A tyrosine, set in a β-strand among polar and charged neighbours, marked the site examined on this target, a bacterial DUF5655 domain-containing protein. The binder was a 113-residue nanobody.

Target sequence: MDINSFLNELLHELSQLDFIDRVDFHLEIITIKGRVFLKKELYFLEIYYNEQTGTTAFALIENRKRIWGIDYDNVKEWHEHPIENPEIHKAITNKSISEVLKELQKIYDSL

Starting nanobody: QVQLQESGGGLVQPGGSLRLSCAASGTGVISDEMGWYRQAPGKERELVASIIFDSFIYYAESVEGRFTISRDNVKNTLYLQMNSLKPEDTAMYYCRDQVSQSWGQGTQVTVSS

Computed backbone of the complex, before any changes:
Amino acid sequence: MDINSFLNELLHELSQLDFIDRVDFHLEIITIKGRVFLKKELYFLEIYYNEQTGTTAFALIENRKRIWGIDYDNVKEWHEHPIENPEIHKAITNKSISEVLKELQKIYDSL
Amino acid sequence: QVQLQESGGGLVQPGGSLRLSCAASGTGVISDEMGWYRQAPGKERELVASIIFDSFIYYAESVEGRFTISRDNVKNTLYLQMNSLKPEDTAMYYCRDQVSQSWGQGTQVTVSS
Repeated sequence: MDINSFLNELLHELSQLDFIDRVDFHLEIITIKGRVFLKKELYFLEIYYNEQTGTTAFALIENRKRIWGIDYDNVKEWHEHPIENPEIHKAITNKSISEVLKELQKIYDSL
Repeated sequence: QVQLQESGGGLVQPGGSLRLSCAASGTGVISDEMGWYRQAPGKERELVASIIFDSFIYYAESVEGRFTISRDNVKNTLYLQMNSLKPEDTAMYYCRDQVSQSWGQGTQVTVSS
């Protein structure tokens, strides 16, 4: 998926959520990085995407610490850093942006 | 285009430590997505550790708890601190900028009693 398609899908899915405060994205030639600030102001979702490698990272950050995440890369493939134990790498199946944000919604409701 | 140069390799006894550095030359800047790879003779290169920003850090299971990846954006340098080294860590170590897909020349690490 190219970075424009990734960004368009991401922004579309974010626009359907009611707990997003603001977004701050930076595009380079083949990468997107940025932060999605949540209405609970202690928290933001950090996002990275590389269209060439398919590297994809979503990390929920509290006080400079990842408390949850879902990632893909060519070595580990899809895995989760579960909120119960963010230090582990739990193998998972392929996730769409929509599926990741549904998990974020569940986590956000319990914060 | 980023040109990368590793340093800090050498010969060390089992249980010893080394710190590898990877610097971008000239006006080059290391990217947000960086990795350390290693290649033992007759084997394919394998990812040892990777870092995106300061938040997304990965270690291969064989090195977790012993190796630490870090970056210094002011010095434009990537590091790999290697502790409790074992003979099976013997390899040529390479840094890679995943965005530019640039490789360094490599630095040899040899762990031998």

Nothing was measured in a laboratory: every structure and every effect below was computed. Residues are numbered sequentially along each chain, not by an antibody scheme. Each variant was made from the best design so far and compared with it.

## Arginine at position 99

Arginine in place of Val99, in the binder's CDR3, was predicted to be harmful. Neither the starting design nor this variant could be placed reliably on the target, so no contact explained the result.

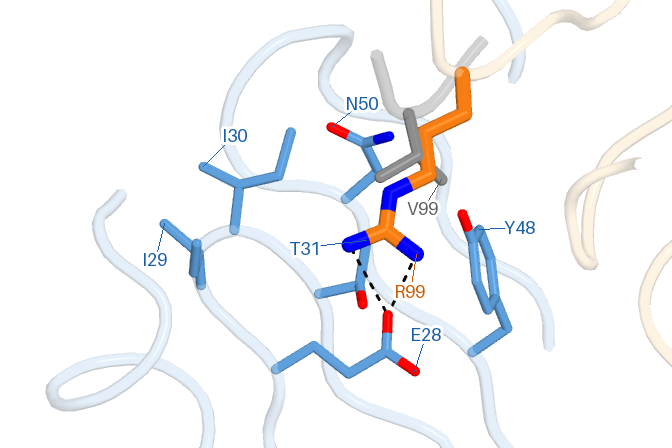
Arginine in place of Val99 near target Glu28, Ile30 and Tyr48, with the old side chain gray, the new one orange and the target's residues blue. In every panel, a dashed line is a polar contact in that particular model; the discussion ignores those that don't recur across predictions.

## Leucine at position 33

Leucine in place of Glu33, in CDR1, gave a poorer predicted binder. It exchanged a carboxylate for a hydrocarbon side chain, and the pose remained uncertain.

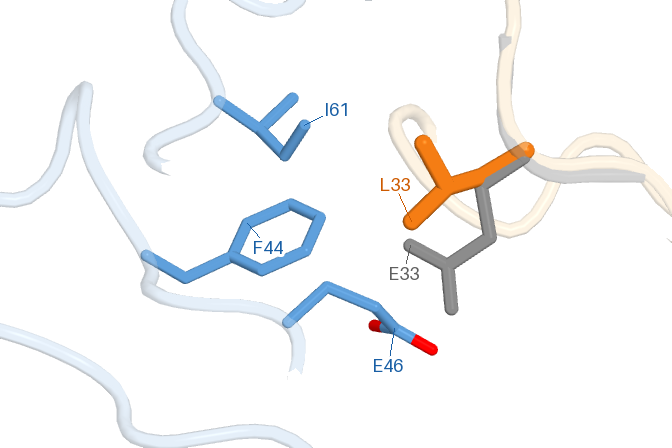
Leucine in place of Glu33 near target Phe44, Glu46 and Ile61, with the old binder laid onto the new pose.

## Threonine at position 33

With threonine in place of Glu33, the nanobody was less likely to bind, by the model. This side chain was polar but short and uncharged, and no dependable pose emerged.

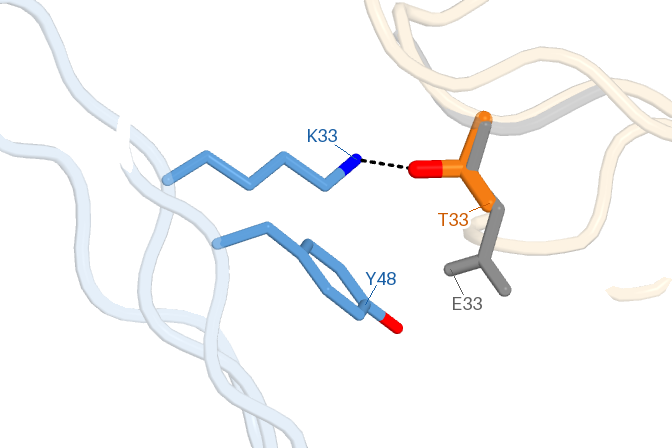
Threonine in place of Glu33 near target Lys33 and Tyr48, with the old binder laid onto the new pose.

## Proline at position 52

Proline in place of Ile52, in CDR2, was predicted to be damaging. Proline restricts the backbone and removes an amide hydrogen, but without a settled pose the cause stayed unknown.

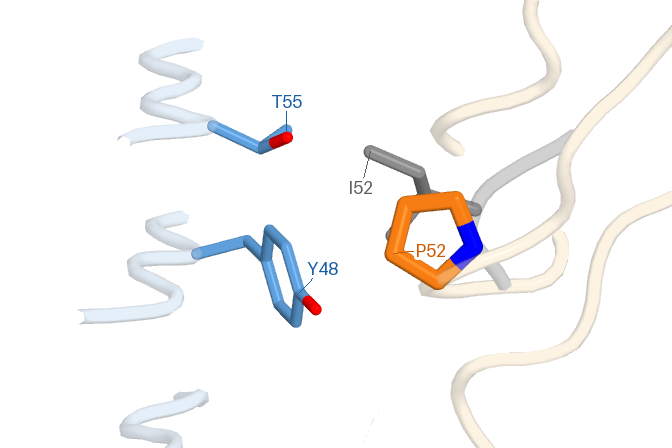
Proline in place of Ile52 near target Tyr48 and Thr55.

## Glutamine at position 33

Glutamine in place of Glu33 was predicted to destabilize the complex. Glutamine keeps glutamate's length without its charge, hinting that the carboxylate mattered, although the placement was again unreliable.

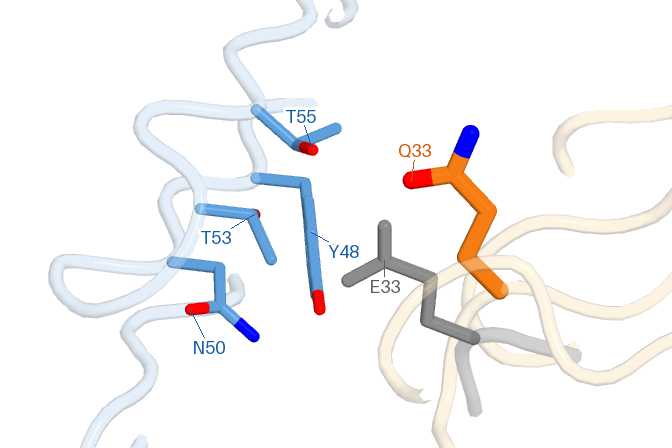
Glutamine in place of Glu33 near target Tyr48, Asn50, Thr53 and Thr55.

## Leucine at position 58

Leucine in place of Tyr58, in CDR2, made a poorer predicted binder. The ring and hydroxyl were gone, but the pose was too uncertain to assign contacts to either residue.

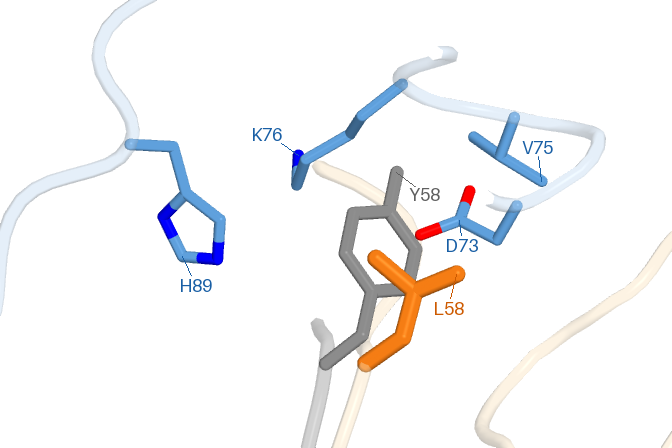
Leucine in place of Tyr58 near target Asp73, Val75, Lys76 and His89.

## Lysine at position 56

Lysine in place of Phe56, also in CDR2, was predicted to be tolerated, with no clear change. Since neither design docked convincingly, this said little about the position's needs. The starting design remained the best design so far.

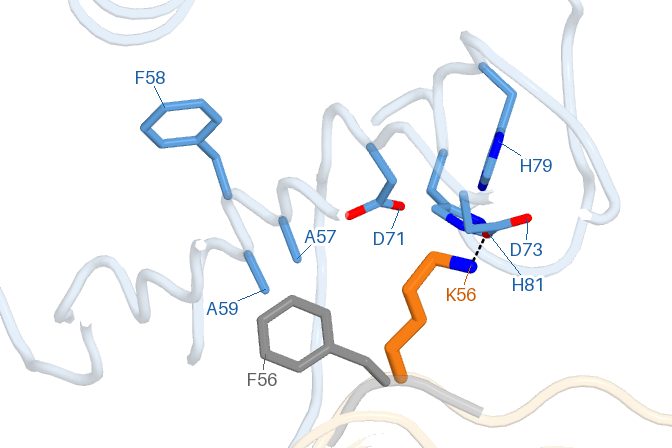
Lysine in place of Phe56 near target Ala57, Phe58, Ala59 and Asp71.

## Leucine at position 53

With leucine in place of Phe53, in CDR2, the nanobody was far more likely to bind, by the model. A confident pose appeared for the first time, with Leu53 resting against target Lys33 and Glu46. The smaller, still hydrophobic side chain may have fitted along their aliphatic stems where a rigid ring could not, though the earlier design offered no reliable contacts for comparison. The substitution was carried forward.

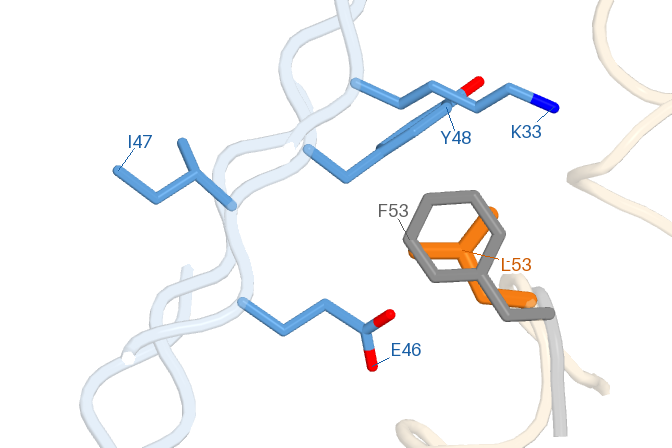
Leucine in place of Phe53 near target Lys33, Glu46, Ile47 and Tyr48.

## Glutamate at position 32

Glutamate in place of Asp32, in CDR1, was predicted to be harmful. Asp32 had lain against target Lys33 and formed a salt bridge with it. Glutamate kept both interactions and also reached target Tyr48, but brought its negative charge close to target Glu28. That repulsion may have outweighed the added packing, and aspartate was retained.

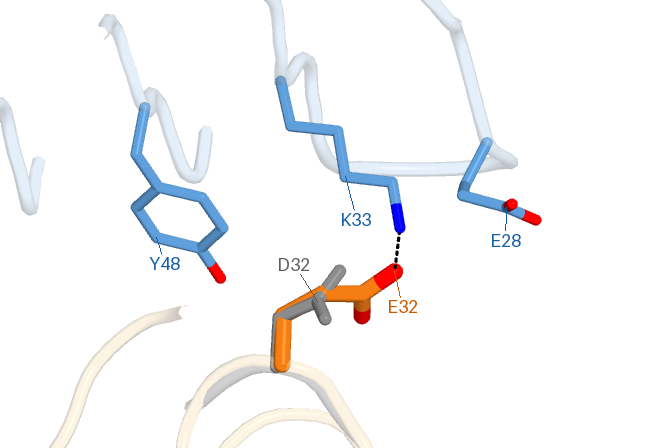
Glutamate in place of Asp32 near target Glu28, Lys33 and Tyr48.

## Tyrosine at position 33

Tyrosine in place of Glu33 was predicted to destabilize the complex severely. Glu33 had hydrogen-bonded to target Tyr48, Asn50 and Thr55 while packing against Tyr48 and Thr55. With tyrosine, the pose was no longer trustworthy. Together with the leucine, threonine and glutamine variants, this suggested that the polar cluster needed a carboxylate able to accept several hydrogen bonds at once.

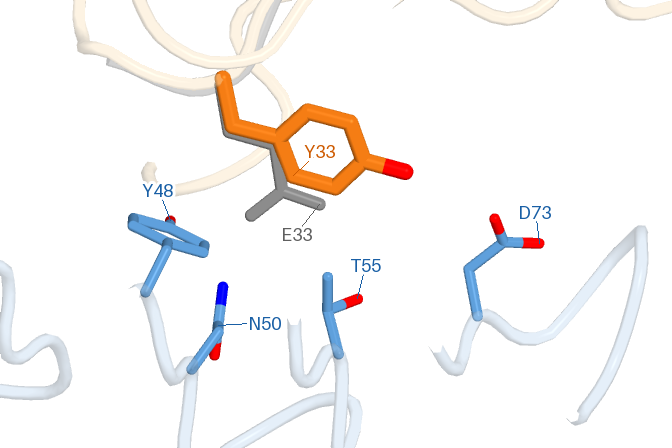
Tyrosine in place of Glu33 near target Tyr48, Asn50 and Thr55, with the variant laid onto the earlier design's pose.

## Serine at position 52

Serine in place of Ile52 produced a much poorer predicted binder. Ile52 had leaned on target Tyr48, and with serine the model could no longer place the nanobody with confidence. Both serine and proline offered less hydrophobic bulk than isoleucine, so covering this tyrosine was probably important.

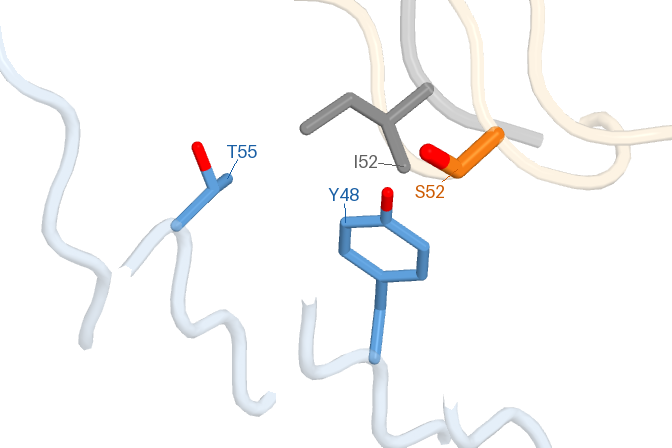
Serine in place of Ile52 near target Tyr48 and Thr55.

## Lysine at position 101

Lysine in place of Gln101, in CDR3, was predicted to be advantageous. Gln101 had hydrogen-bonded to target Gln52, whereas lysine made no lasting contact with the target.

Other contacts shifted. Binder Asp32 gained packing against target Tyr48, binder Glu33 gained a hydrogen bond to target Thr53, and framework Leu47 met target Lys76. Meanwhile, packing was lost between binder Asp32 and target Lys33, binder Leu53 and target Glu46, and binder Val99 and target Ile30. The benefit may have come from this reseating, since lysine's own contacts did not explain it. The variant became the best design so far.

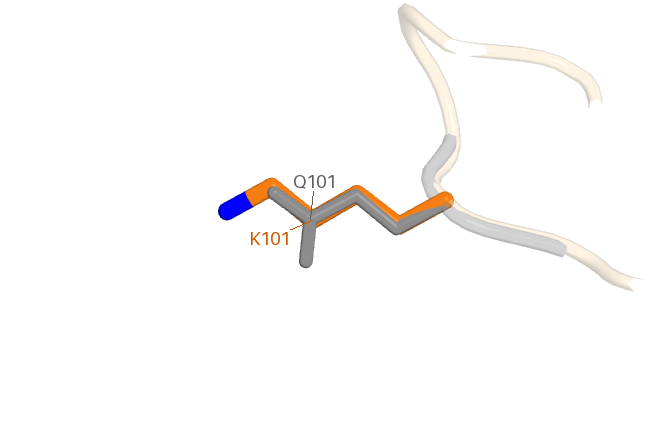
Lysine in place of Gln101, with the old binder laid onto the new pose and no target residue close enough to be drawn.

## Lysine at position 55

Lysine in place of Ser55, in CDR2, was predicted to be highly damaging. Serine had hydrogen-bonded to target Glu46. Lysine packed against that glutamate without forming a salt bridge, and its charge came near target Arg35. The lost hydrogen bond and new repulsion were plausible causes, and serine stayed.

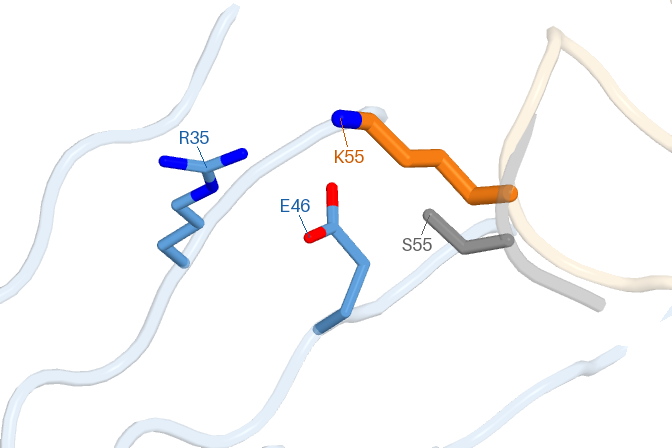
Lysine in place of Ser55 near target Arg35 and Glu46.

## Asparagine at position 50

With asparagine in place of Ser50, in CDR2, binding was much less likely, by the model. The serine's hydrogen bond to target Lys76 disappeared, and asparagine found no steady partner. Binder Leu47 also lost its contact with Lys76, as did binder Val99 with target Thr53. The larger amide may have disturbed a closely fitted region, and it was not kept.

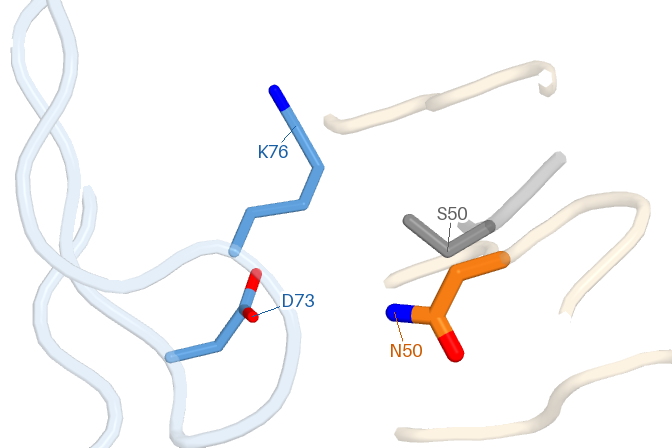
Asparagine in place of Ser50 near target Asp73 and Lys76.

## Aspartate at position 58

Aspartate in place of Tyr58 was predicted to stabilize the complex. Tyrosine had packed against target Lys76 and His89. Aspartate gave up His89 but stayed against Lys76, formed salt bridges with target Arg66 and Lys76, and hydrogen-bonded to target His79 and His81. Elsewhere, binder Glu33 gained packing against target Thr53.

The new polar bonds apparently outweighed the nearby like charges of target Asp71 and Asp73. Leucine, which had fared poorly here, could have made none of these bonds. Aspartate joined the best design so far.

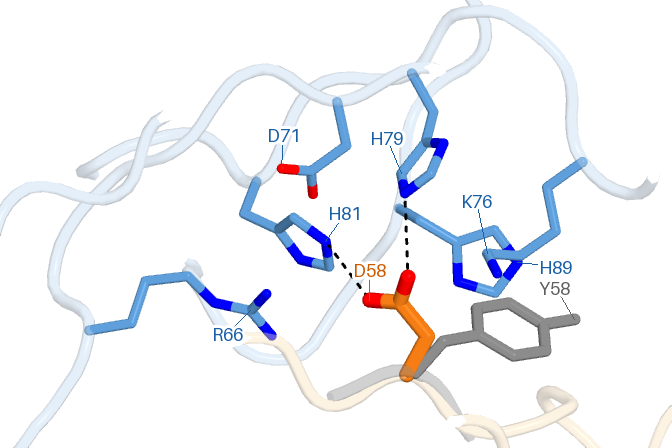
Aspartate in place of Tyr58 near target Arg66, Asp71, Lys76, His79, His81 and His89.

## Tyrosine at position 29

Tyrosine in place of Val29, in CDR1, was predicted to be harmless but brought no clear gain. Neither residue touched the target consistently, which probably explained the indifference. Valine was retained.

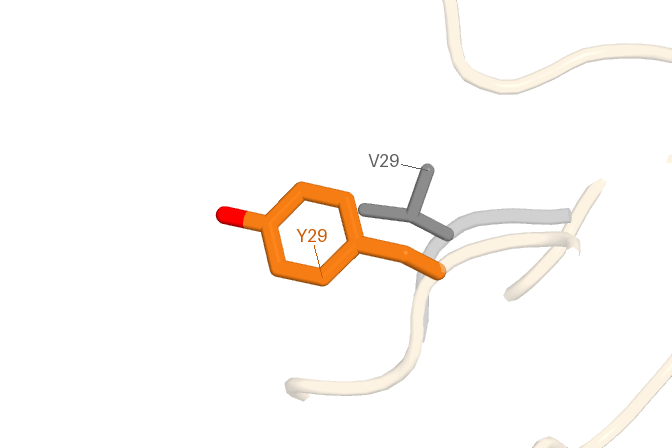
Tyrosine in place of Val29, with no target residue close enough to be drawn.

## What the predictions favored

The best design overall carried leucine in place of Phe53, aspartate in place of Tyr58 and lysine in place of Gln101. It was a far better predicted binder than the start, with a confidently modelled interface.

Final nanobody: QVQLQESGGGLVQPGGSLRLSCAASGTGVISDEMGWYRQAPGKERELVASIILDSFIDYAESVEGRFTISRDNVKNTLYLQMNSLKPEDTAMYYCRDQVSKSWGQGTQVTVSS

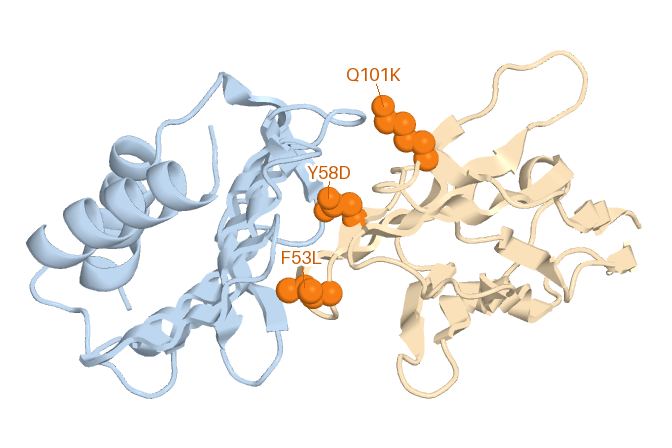
The whole final complex, with the target pale blue, the binder pale orange and the side chains that differ from the start as orange spheres.

The predictions favored hydrophobic cover around target Tyr48, supplied by binder Ile52, Leu53 and Phe56, with leucine preferred to phenylalanine at position 53. Phe56 also spread across target Glu46, Ile47, Ala57, Phe58 and Ala59, though it was never varied within a confident pose.

They also favored well-placed carboxylates on the binder: Asp32 for target Lys33, Glu33 for target Tyr48, Asn50, Thr53 and Thr55, and Asp58 for target Arg66, Lys76, His79 and His81. Small hydroxyl side chains suited binder positions 50 and 55, bonding to target Lys76 and Glu46 respectively. Binder Leu47 and Val99 added packing, Ile57 made a backbone hydrogen bond to target Arg66, and lysine was preferred at position 101 despite lacking a steady contact.

The changes to avoid, by the model, were replacing binder Glu33, reducing the hydrophobic bulk of Ile52, enlarging Ser50 or Ser55, and pushing like charges towards target Glu28 or Arg35.